# A nanobody against a YD repeat-containing protein

The starting design is a 120-residue nanobody (VHH) docked against a YD repeat-containing protein from Pseudomonadota, possibly a single domain of it.

Target sequence: MAEEPSGTCRYFVTYSGVKLPLRLLNELDASQLENRNTYFRGYFDDQDHLVKLQKIVYSEIEMEHRYTYQSDGRLKHAEIIDAEGEVTAMAFD

Starting design: QVQLQESGGGLVQPGGSLRLSCAASGSISSMDALGWYRQDPGKGRELVALILGEDITGYAGSVKGRFTISRDNAKNTVYLEMSSLKPEDTAVYYCNAGREVSPTHKEYFWGQGTQVTVSS

Modelled complex:
């Protein structure tokens, strides 16, 4: 059974950056989601590292990234999951 | 504005090696990410290897230990050294570069691709 990441689920308008991990921008509260068809959902661990992001388009997950980190905060692994569910796993350092 | 052109593809036997080059028409030292992708007909592009910032490299698990990404900033060229090639590495390989112009404006540049065919 896949484990749900611990920490906080937060919502955002978009992201910034071309490097991994992506940075989510323009945080939304729950009332701001009501009429949005496109937004980002981010899960953060206890150290405020982004561990999962999902692009939501018309209630479907269009893109998902999963990140794990070294103890010093550097990116260790990334999984990139496209709309068809195809996974690319990347290892860094 | 930056043009990318791949070269070095070809036909090679299983177990063989190739070096792909990606020549850029402008500076690659300003890019936040450089990478190689590959694509089978009718499918999306699969990420193969990345350089993040100056020197952090990452590889897809299917190529780690066999492929090496590198760059030469003086020549504005990105390389992919491929060894121990397998038939499943057959694809069109694309060079990609990206930079963040502002928090809400990202630029991505793609080459036209070079064919790699691994076949006996």
């Amino acid at each position: 059974m896949a484990e749900e990441p611990s920490g906080t689920c937060r919502y955002f308008v978009t992201y910034s950056g071309v490097k991994l991990p992506l940075r989510l921008l323009n945080e939304l509260d729950a009332s701001q989601l009501e009429n949005r068809n496109t937004y980002f959902r981010g899960y953060f661990d206890d150290q405020d590292h982004l561990v999962k992001l999902q692009k939501i388009v018309y209630s479907e997950i269009e893109m998902e990234h999963r990140y794990t980190y070294q103890s010093d905060g550097r990116l260790k692994h990334a999984e990139i999951i496209d709309a068809e569910g195809e996974v690319t796993a990347m290892a860094f350092d | 504005q930056v043009q990318l052109q791949e070269s070095g593809g070809g036909l090679v036997q299983p177990g063989g090696s190739l070096r792909l080059s990606c020549a850029a028409s402008g500076s690659i030292s300003s890019m936040d990410a450089l990478g190689w992708y590959r694509q089978d007909p009718g499918k999306g592009r699969e990420l193969v290897a990345l350089i993040l910032g100056e020197d952090i490299t990452g590889y897809a698990g299917s190529v780690k230990g066999r492929f090496t990404i590198s760059r030469d900033n003086a020549k504005n060229t990105v390389y992919l050294e491929m060894s121990s090639l397998k038939p499943e590495d057959t694809a069109v390989y694309y060079c990609n570069a990206g930079r963040e112009v502002s928090p809400t404006h990202k630029e991505y540049f793609w080459g036209q691709g070079t064919q790699v065919t691994v076949s006996s």

Every structure here is modelled, and each effect on binding rests on computation, not experiment. Numbering is sequential along each chain, not by an antibody scheme. Target residues are labelled as such, and all others are the binder's.

The binder lies along a target strand, with Gly61, Tyr59 and Thr57 making backbone hydrogen bonds to target Ala89, Ala91 and Asp93, respectively. Leu47, Leu50, Leu52 and Ile56 cover the patch around target Met90 and Phe92. Nearby, CDR1 and CDR3 surround the loop bearing target Val18, and Glu100 forms a salt bridge with target Arg23.

Each step mutates the parent sequence, the best design so far, and its mutations are kept only if they improve on it. They come in pairs, so neither can take sole credit or blame.

## CDR2 and the residues around the target loop

Step 1 introduces p.Leu52Val and p.Gly58Leu, and the predicted hold on the target is looser. In the parent, Leu52 rests against target Lys19, Leu20 and Phe92, while Gly58 grazes target Met90, Ala91 and Phe92. The variant cannot be placed reliably, so its contacts are unknown. Valine may fall short, or leucine may crowd the strand.

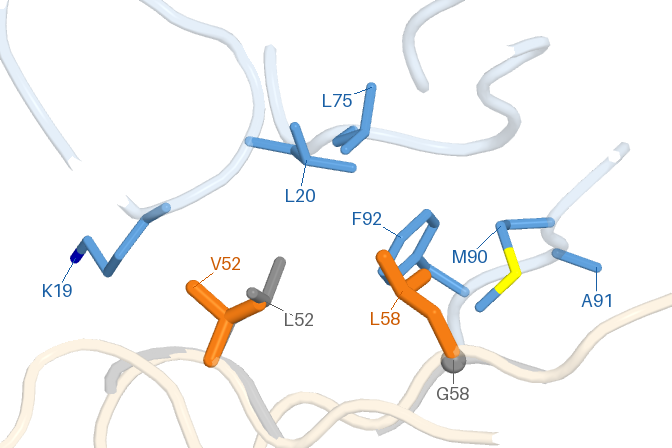
Mutations p.Leu52Val and p.Gly58Leu, overlaid on the parent's pose near target Lys19, Leu20 and Phe92, with old side chains gray, new ones orange and target residues blue. Here and below, any dashes link polar atoms that lie close in one sampled model; the text goes by what most predictions agree on, which may be fewer bonds.

In step 2, the computed outcome for p.Ala33Arg and p.Gly58Tyr is a loss against the parent sequence. Again no dependable pose emerges. Replacing Ala33, a small CDR1 residue against target Val18, with arginine brings bulk and positive charge near target Lys19. Tyrosine may also need more room than position 58 offers.

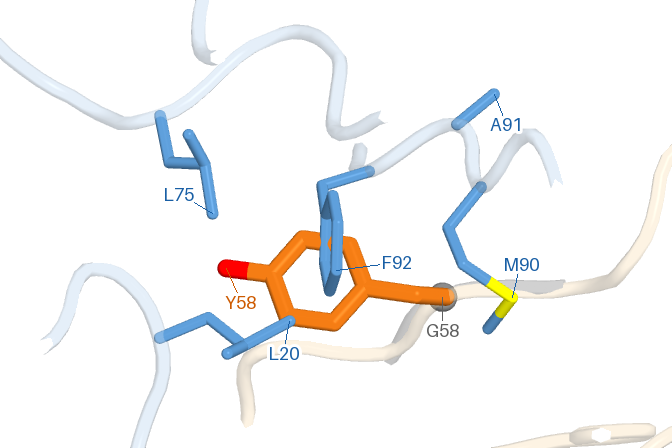
Mutation p.Gly58Tyr, overlaid on the parent's pose beside target Met90, Ala91 and Phe92.

Step 3 pairs p.Asp32Pro with p.Gly98Tyr and produces weaker predicted binding, with the pose uncertain. Asp32 in CDR1 had leaned on target Val18 and Lys19, and Gly98 in CDR3 had just brushed that valine. Proline could distort CDR1, or the aromatic ring could obstruct the target loop.

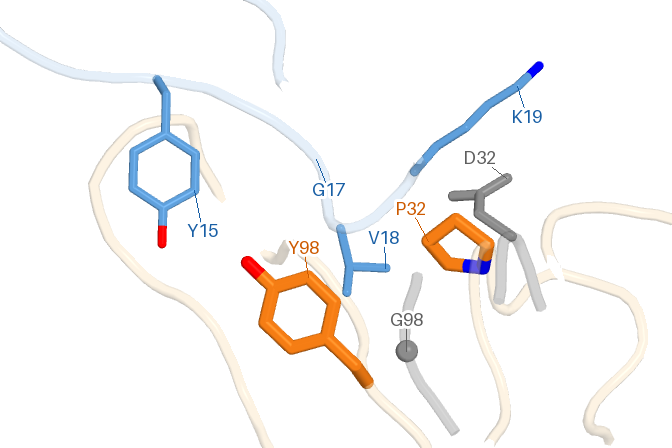
Mutations p.Gly98Tyr and p.Asp32Pro near target Gly17, Val18 and Lys19.

Step 4 brings p.Tyr59Arg and p.Tyr108Thr, and the modelled hold is tighter. Arg59 keeps the backbone pairing with target Ala91, adds a side-chain hydrogen bond to that backbone and forms a salt bridge with target Asp93. Thr108 gives up the tyrosine's packing on target Val18, while Glu100 and Lys106 lose hydrogen bonds to target Ser16 and the target Tyr15 backbone. The arginine's new bonds plausibly outweigh these costs. Both mutations enter the parent sequence.

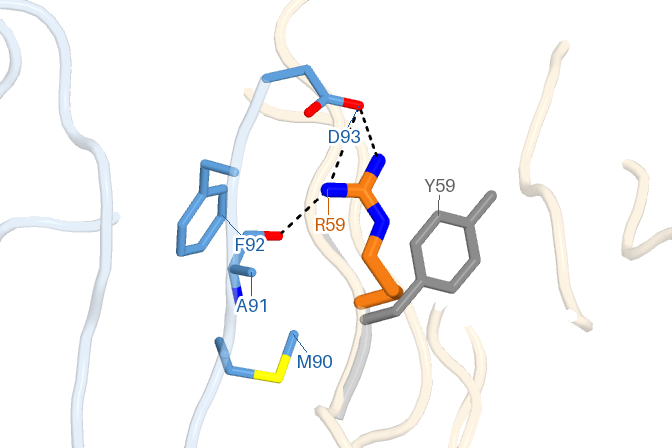
Mutation p.Tyr59Arg beside target Ala91 and Asp93.

In step 5, p.Leu52Glu and p.Thr57Ser amount to a large predicted loss, and the variant has no trustworthy pose. Glutamate puts a charge where leucine met the nonpolar target Leu20 and Phe92, probably a costly burial despite target Lys19 nearby. Serine lacks the branching that may help Thr57 stay extended and paired with target Asp93.

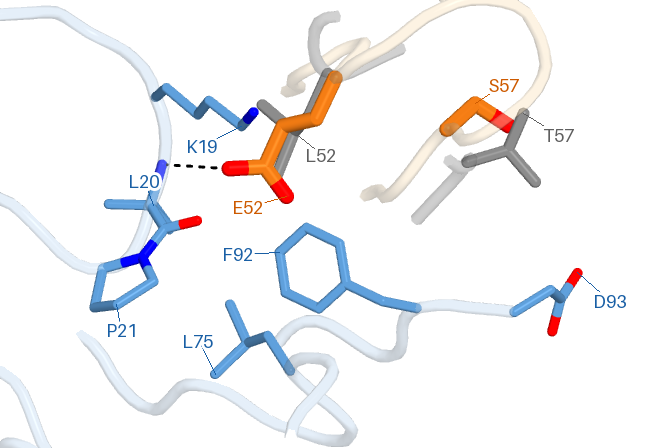
Mutations p.Leu52Glu and p.Thr57Ser near target Leu20, Phe92 and Asp93.

## CDR3 and the ends of the interface

Step 6 combines p.Ser102Asp with p.Lys106Asp and yields tighter predicted binding. Ser102 had no lasting contact, and Asp102 only skims target Arg23. Asp106 trades the lysine's hydrogen bond to target Tyr15 for one to target Ser16 and still packs on target Val18. Glu100 regains its bond to target Ser16, though Leu50 and Leu52 lose some packing. A more acidic CDR3 probably suits a surface carrying target Lys19 and Arg23. Both aspartates are carried forward.

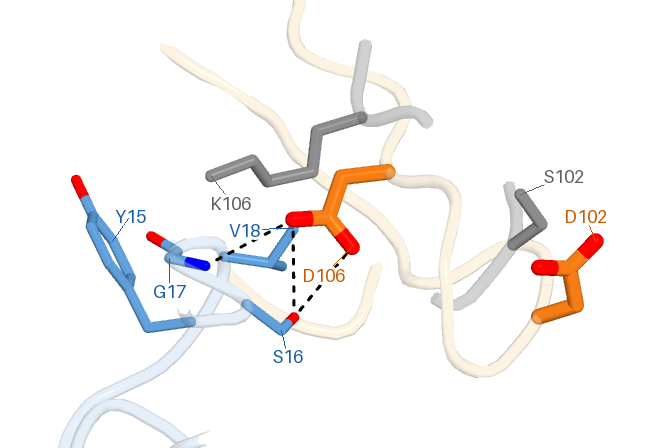
Mutations p.Lys106Asp and p.Ser102Asp with target Tyr15, Ser16 and Val18.

Step 7 makes p.Arg59Phe and p.Asp106Thr, and the computed hold is far looser. Phe59 retains the backbone pairing but cannot make arginine's extra hydrogen bond or its salt bridge to target Asp93. Thr106 packs on target Gly17 and Val18, but neither it nor Glu100 bonds to target Ser16. Losing polar contacts in both regions likely explains the drop.

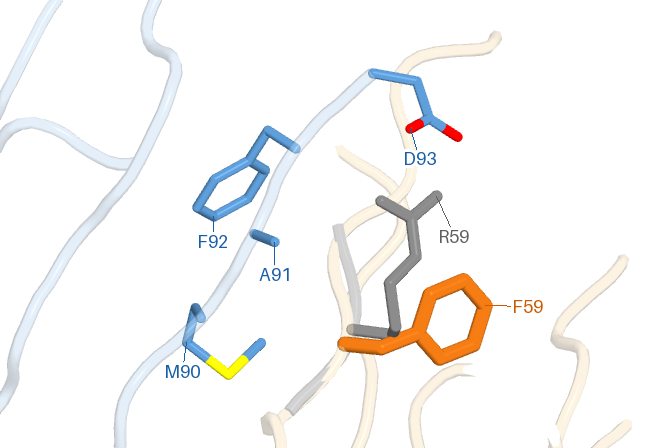
Mutation p.Arg59Phe beside target Ala91 and Asp93.

For step 8, the predicted outcome of p.Ile56Asn and p.Pro103Gln is a gain. Ile56 packed only on target Phe92. Asn56 keeps that contact, lies against target Arg74 and hydrogen-bonds to the backbone of target Leu75. Around it, Asp55 gains a salt bridge to target Arg74 and Leu52 reaches target Leu75, so CDR2 now engages another target loop. Where proline made only glancing contact, the backbone of Gln103 hydrogen-bonds to target Arg23. These additions appear to outweigh small losses around target Ser16 and Val18, and both mutations join the parent sequence.

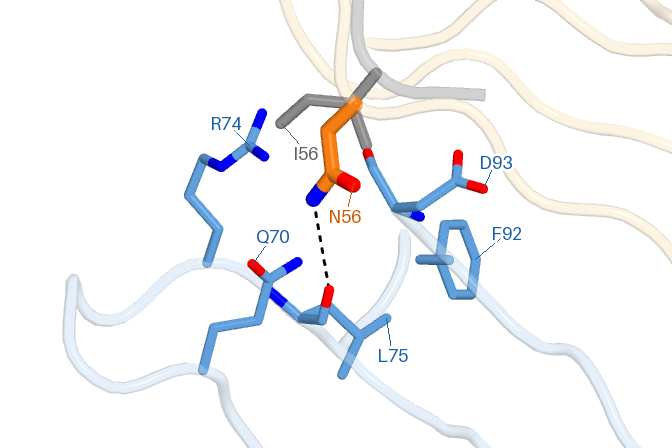
Mutation p.Ile56Asn among target Arg74, Leu75 and Phe92.

## The hydrophobic patch and the target's basic residues

Step 9, p.Leu52Ile with p.Asp106Ser, leaves predicted binding essentially unaltered. Ile52 keeps leucine's contacts with target Lys19, Leu75 and Phe92 and adds target Leu20. Ser106 loses the hydrogen bond to target Ser16 and the salt bridge that Asp106 now makes with target Arg23, and Glu100 loses its bridge to target Lys19. Better packing may offset these losses, or the bonds may contribute little. The parent sequence stays.

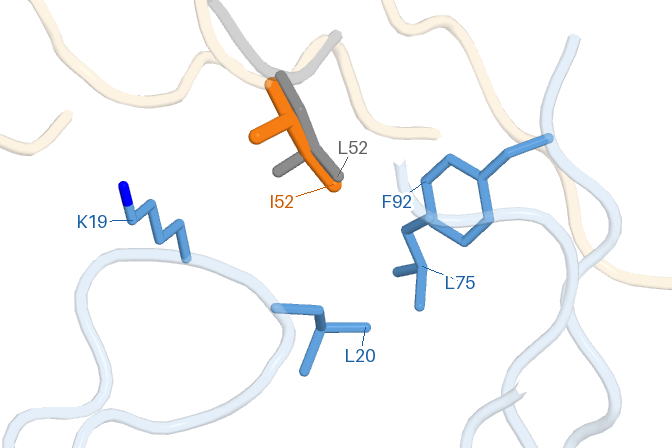
Mutation p.Leu52Ile among target Lys19, Leu20, Leu75 and Phe92.

Step 10 introduces p.Leu50Arg and p.Asp102Ile, and the expected hold is much looser, with no reliable pose to inspect. Leu50 had packed on target Leu20 and Phe92, a greasy setting that probably suits arginine poorly. Isoleucine at 102 also removes a negative charge near target Arg23.

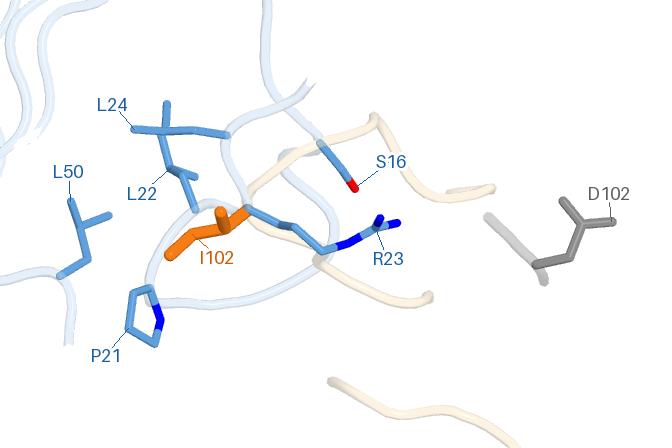
Mutation p.Asp102Ile, overlaid on the parent's pose near target Pro21, Leu22 and Arg23.

In step 11, p.Asn56Met and p.Glu100Leu register as a predicted loss. Met56 only brushes the target, without the hydrogen bond to target Leu75, and the neighbouring contacts of Asp55 with target Arg74 and Leu52 with target Leu75 disappear. Leu100 still packs on target Val18 and Arg23 but forfeits glutamate's salt bridges to target Lys19 and Arg23. Nonpolar bulk seems a poor substitute for these polar contacts.

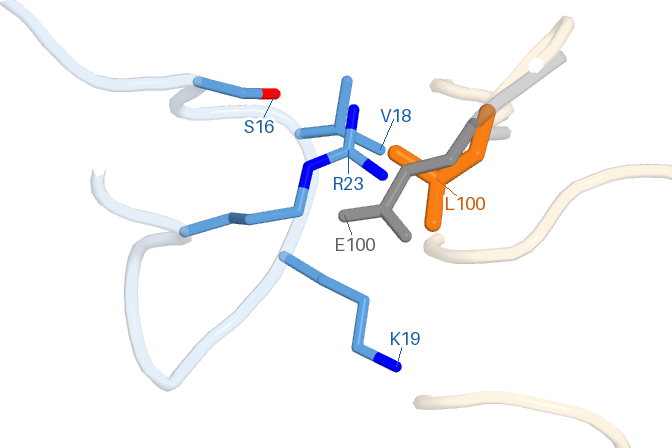
Mutation p.Glu100Leu near target Val18, Lys19 and Arg23.

Step 12 joins p.Gly58Ala to p.Glu100Asp and produces far weaker modelled binding. Asp100 keeps the charge but loses both salt bridges, bonding instead to the backbone of target Val18, presumably because it is too short. Ala58 packs on target Phe92, yet Asp55 and Leu52 again lose target Arg74 and Leu75. Even a methyl group at 58 may displace CDR2, which would fit the results with leucine and tyrosine.

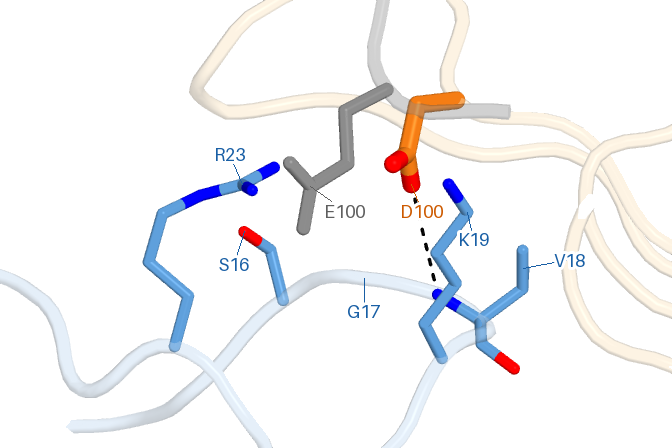
Mutation p.Glu100Asp near target Val18, Lys19 and Arg23.

Step 13 makes p.Gln103Ala and p.Asp106Ile, and the predicted hold loosens. Ala103 loses the backbone hydrogen bond to target Arg23. Ile106 keeps the packing on target Val18 but not the bonds to target Ser16 and Arg23. Since serine also lost those bonds in step 9 without a net cost, the cause may lie at 103, in isoleucine's nonpolar bulk, or in the absence of compensating packing.

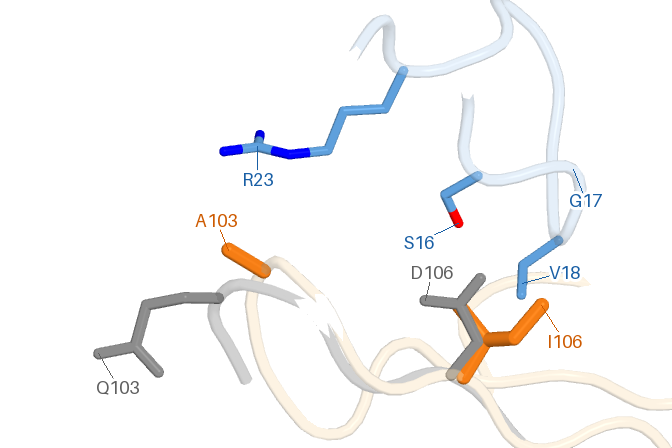
Mutations p.Asp106Ile and p.Gln103Ala near target Ser16, Val18 and Arg23.

## Along the paired strands

In step 14, the computed outcome for p.Arg59Lys and p.Glu100Phe is a loss. Lys59 is still positive but keeps only the backbone pairing with target Ala91, suggesting that arginine's reach and branched tip matter for engaging target Asp93. Phe100 packs on the same residues as glutamate, target Val18, Lys19 and Arg23, but makes no salt bridges.

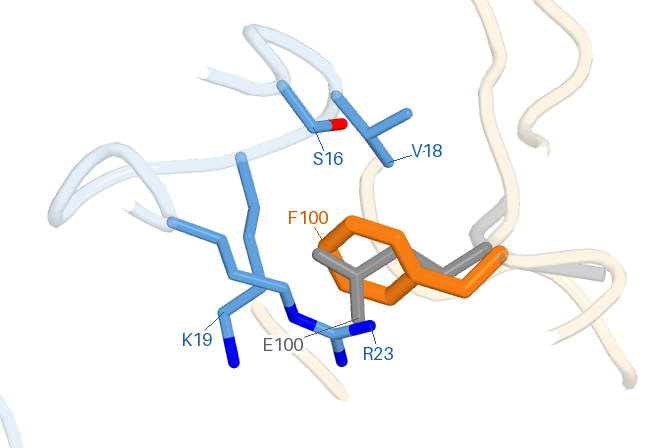
Mutation p.Glu100Phe against target Val18, Lys19 and Arg23.

Step 15, p.Asn56Thr with p.Arg59Tyr, gives weaker predicted binding. Thr56 touches only target Phe92, and CDR2 loses contacts with target Arg74 and Leu75, so polarity alone seems insufficient here. Restoring Tyr59 preserves the backbone pairing but gives up the salt bridge to target Asp93 and the extra bond to target Ala91.

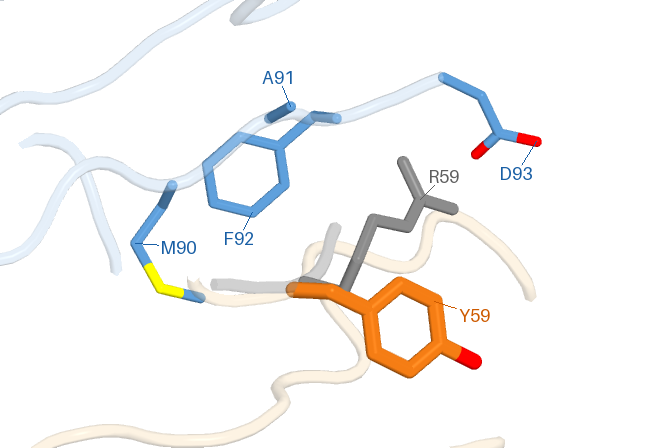
Mutation p.Arg59Tyr beside target Ala91 and Asp93.

Step 16 brings p.Asn56Gly and p.Thr57Asn, and the modelled hold is far looser. Neither new residue keeps a stable contact, whereas Asn56 reached target Leu75 and Thr57 bonded to target Asp93 through both backbone and side chain. The binder shifts, and Arg59 leaves target Ala91 for the backbone of target Leu75, close to the like charge of target Arg74. Positions 56 and 57 together probably help keep the strands in register.

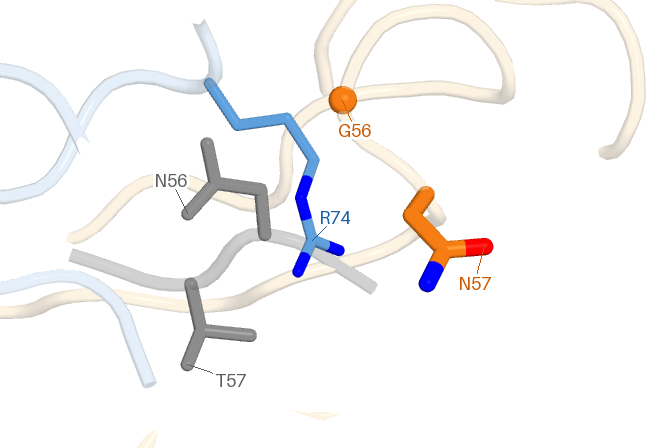
Mutations p.Asn56Gly and p.Thr57Asn near target Arg74, with the parent binder overlaid on the new pose.

## The whole interface

The best design is that of step 8, carrying p.Ile56Asn, p.Tyr59Arg, p.Ser102Asp, p.Pro103Gln, p.Lys106Asp and p.Tyr108Thr. It is predicted to bind far better than the start, and its interface is modelled with confidence.

Final design: QVQLQESGGGLVQPGGSLRLSCAASGSISSMDALGWYRQDPGKGRELVALILGEDNTGRAGSVKGRFTISRDNAKNTVYLEMSSLKPEDTAVYYCNAGREVDQTHDETFWGQGTQVTVSS

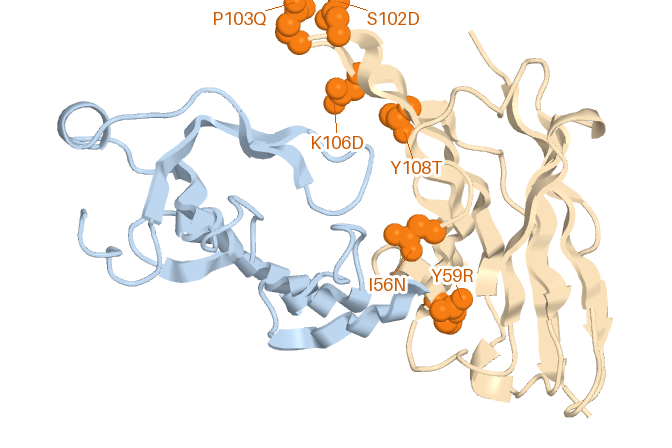
The final complex, with the target pale blue, the binder pale orange and side chains that differ from the start as orange spheres.

The predictions favor a binder whose backbone pairs with target Ala89, Ala91 and Asp93, with threonine at 57, glycine at 58 and arginine at 59. They favor aliphatic residues over the patch formed by target Leu20, Leu75, Met90 and Phe92: leucine at 47 and 50, and leucine or isoleucine at 52. At its rim, Asp55 and Asn56 engage target Arg74 and the target Leu75 backbone.

Opposite target Lys19 and Arg23, they favor an acidic CDR3, with glutamate's full length at 100, supported by the Gln103 backbone and by Asp106, although serine at 106 is tolerated alongside Ile52. With the caution that every mutation has a partner, the predictions argue against charge at 50 or 52, any side chain at 58, bulk at 33 or 98, and trading the polar contacts at 56, 59 and 100 for nonpolar packing.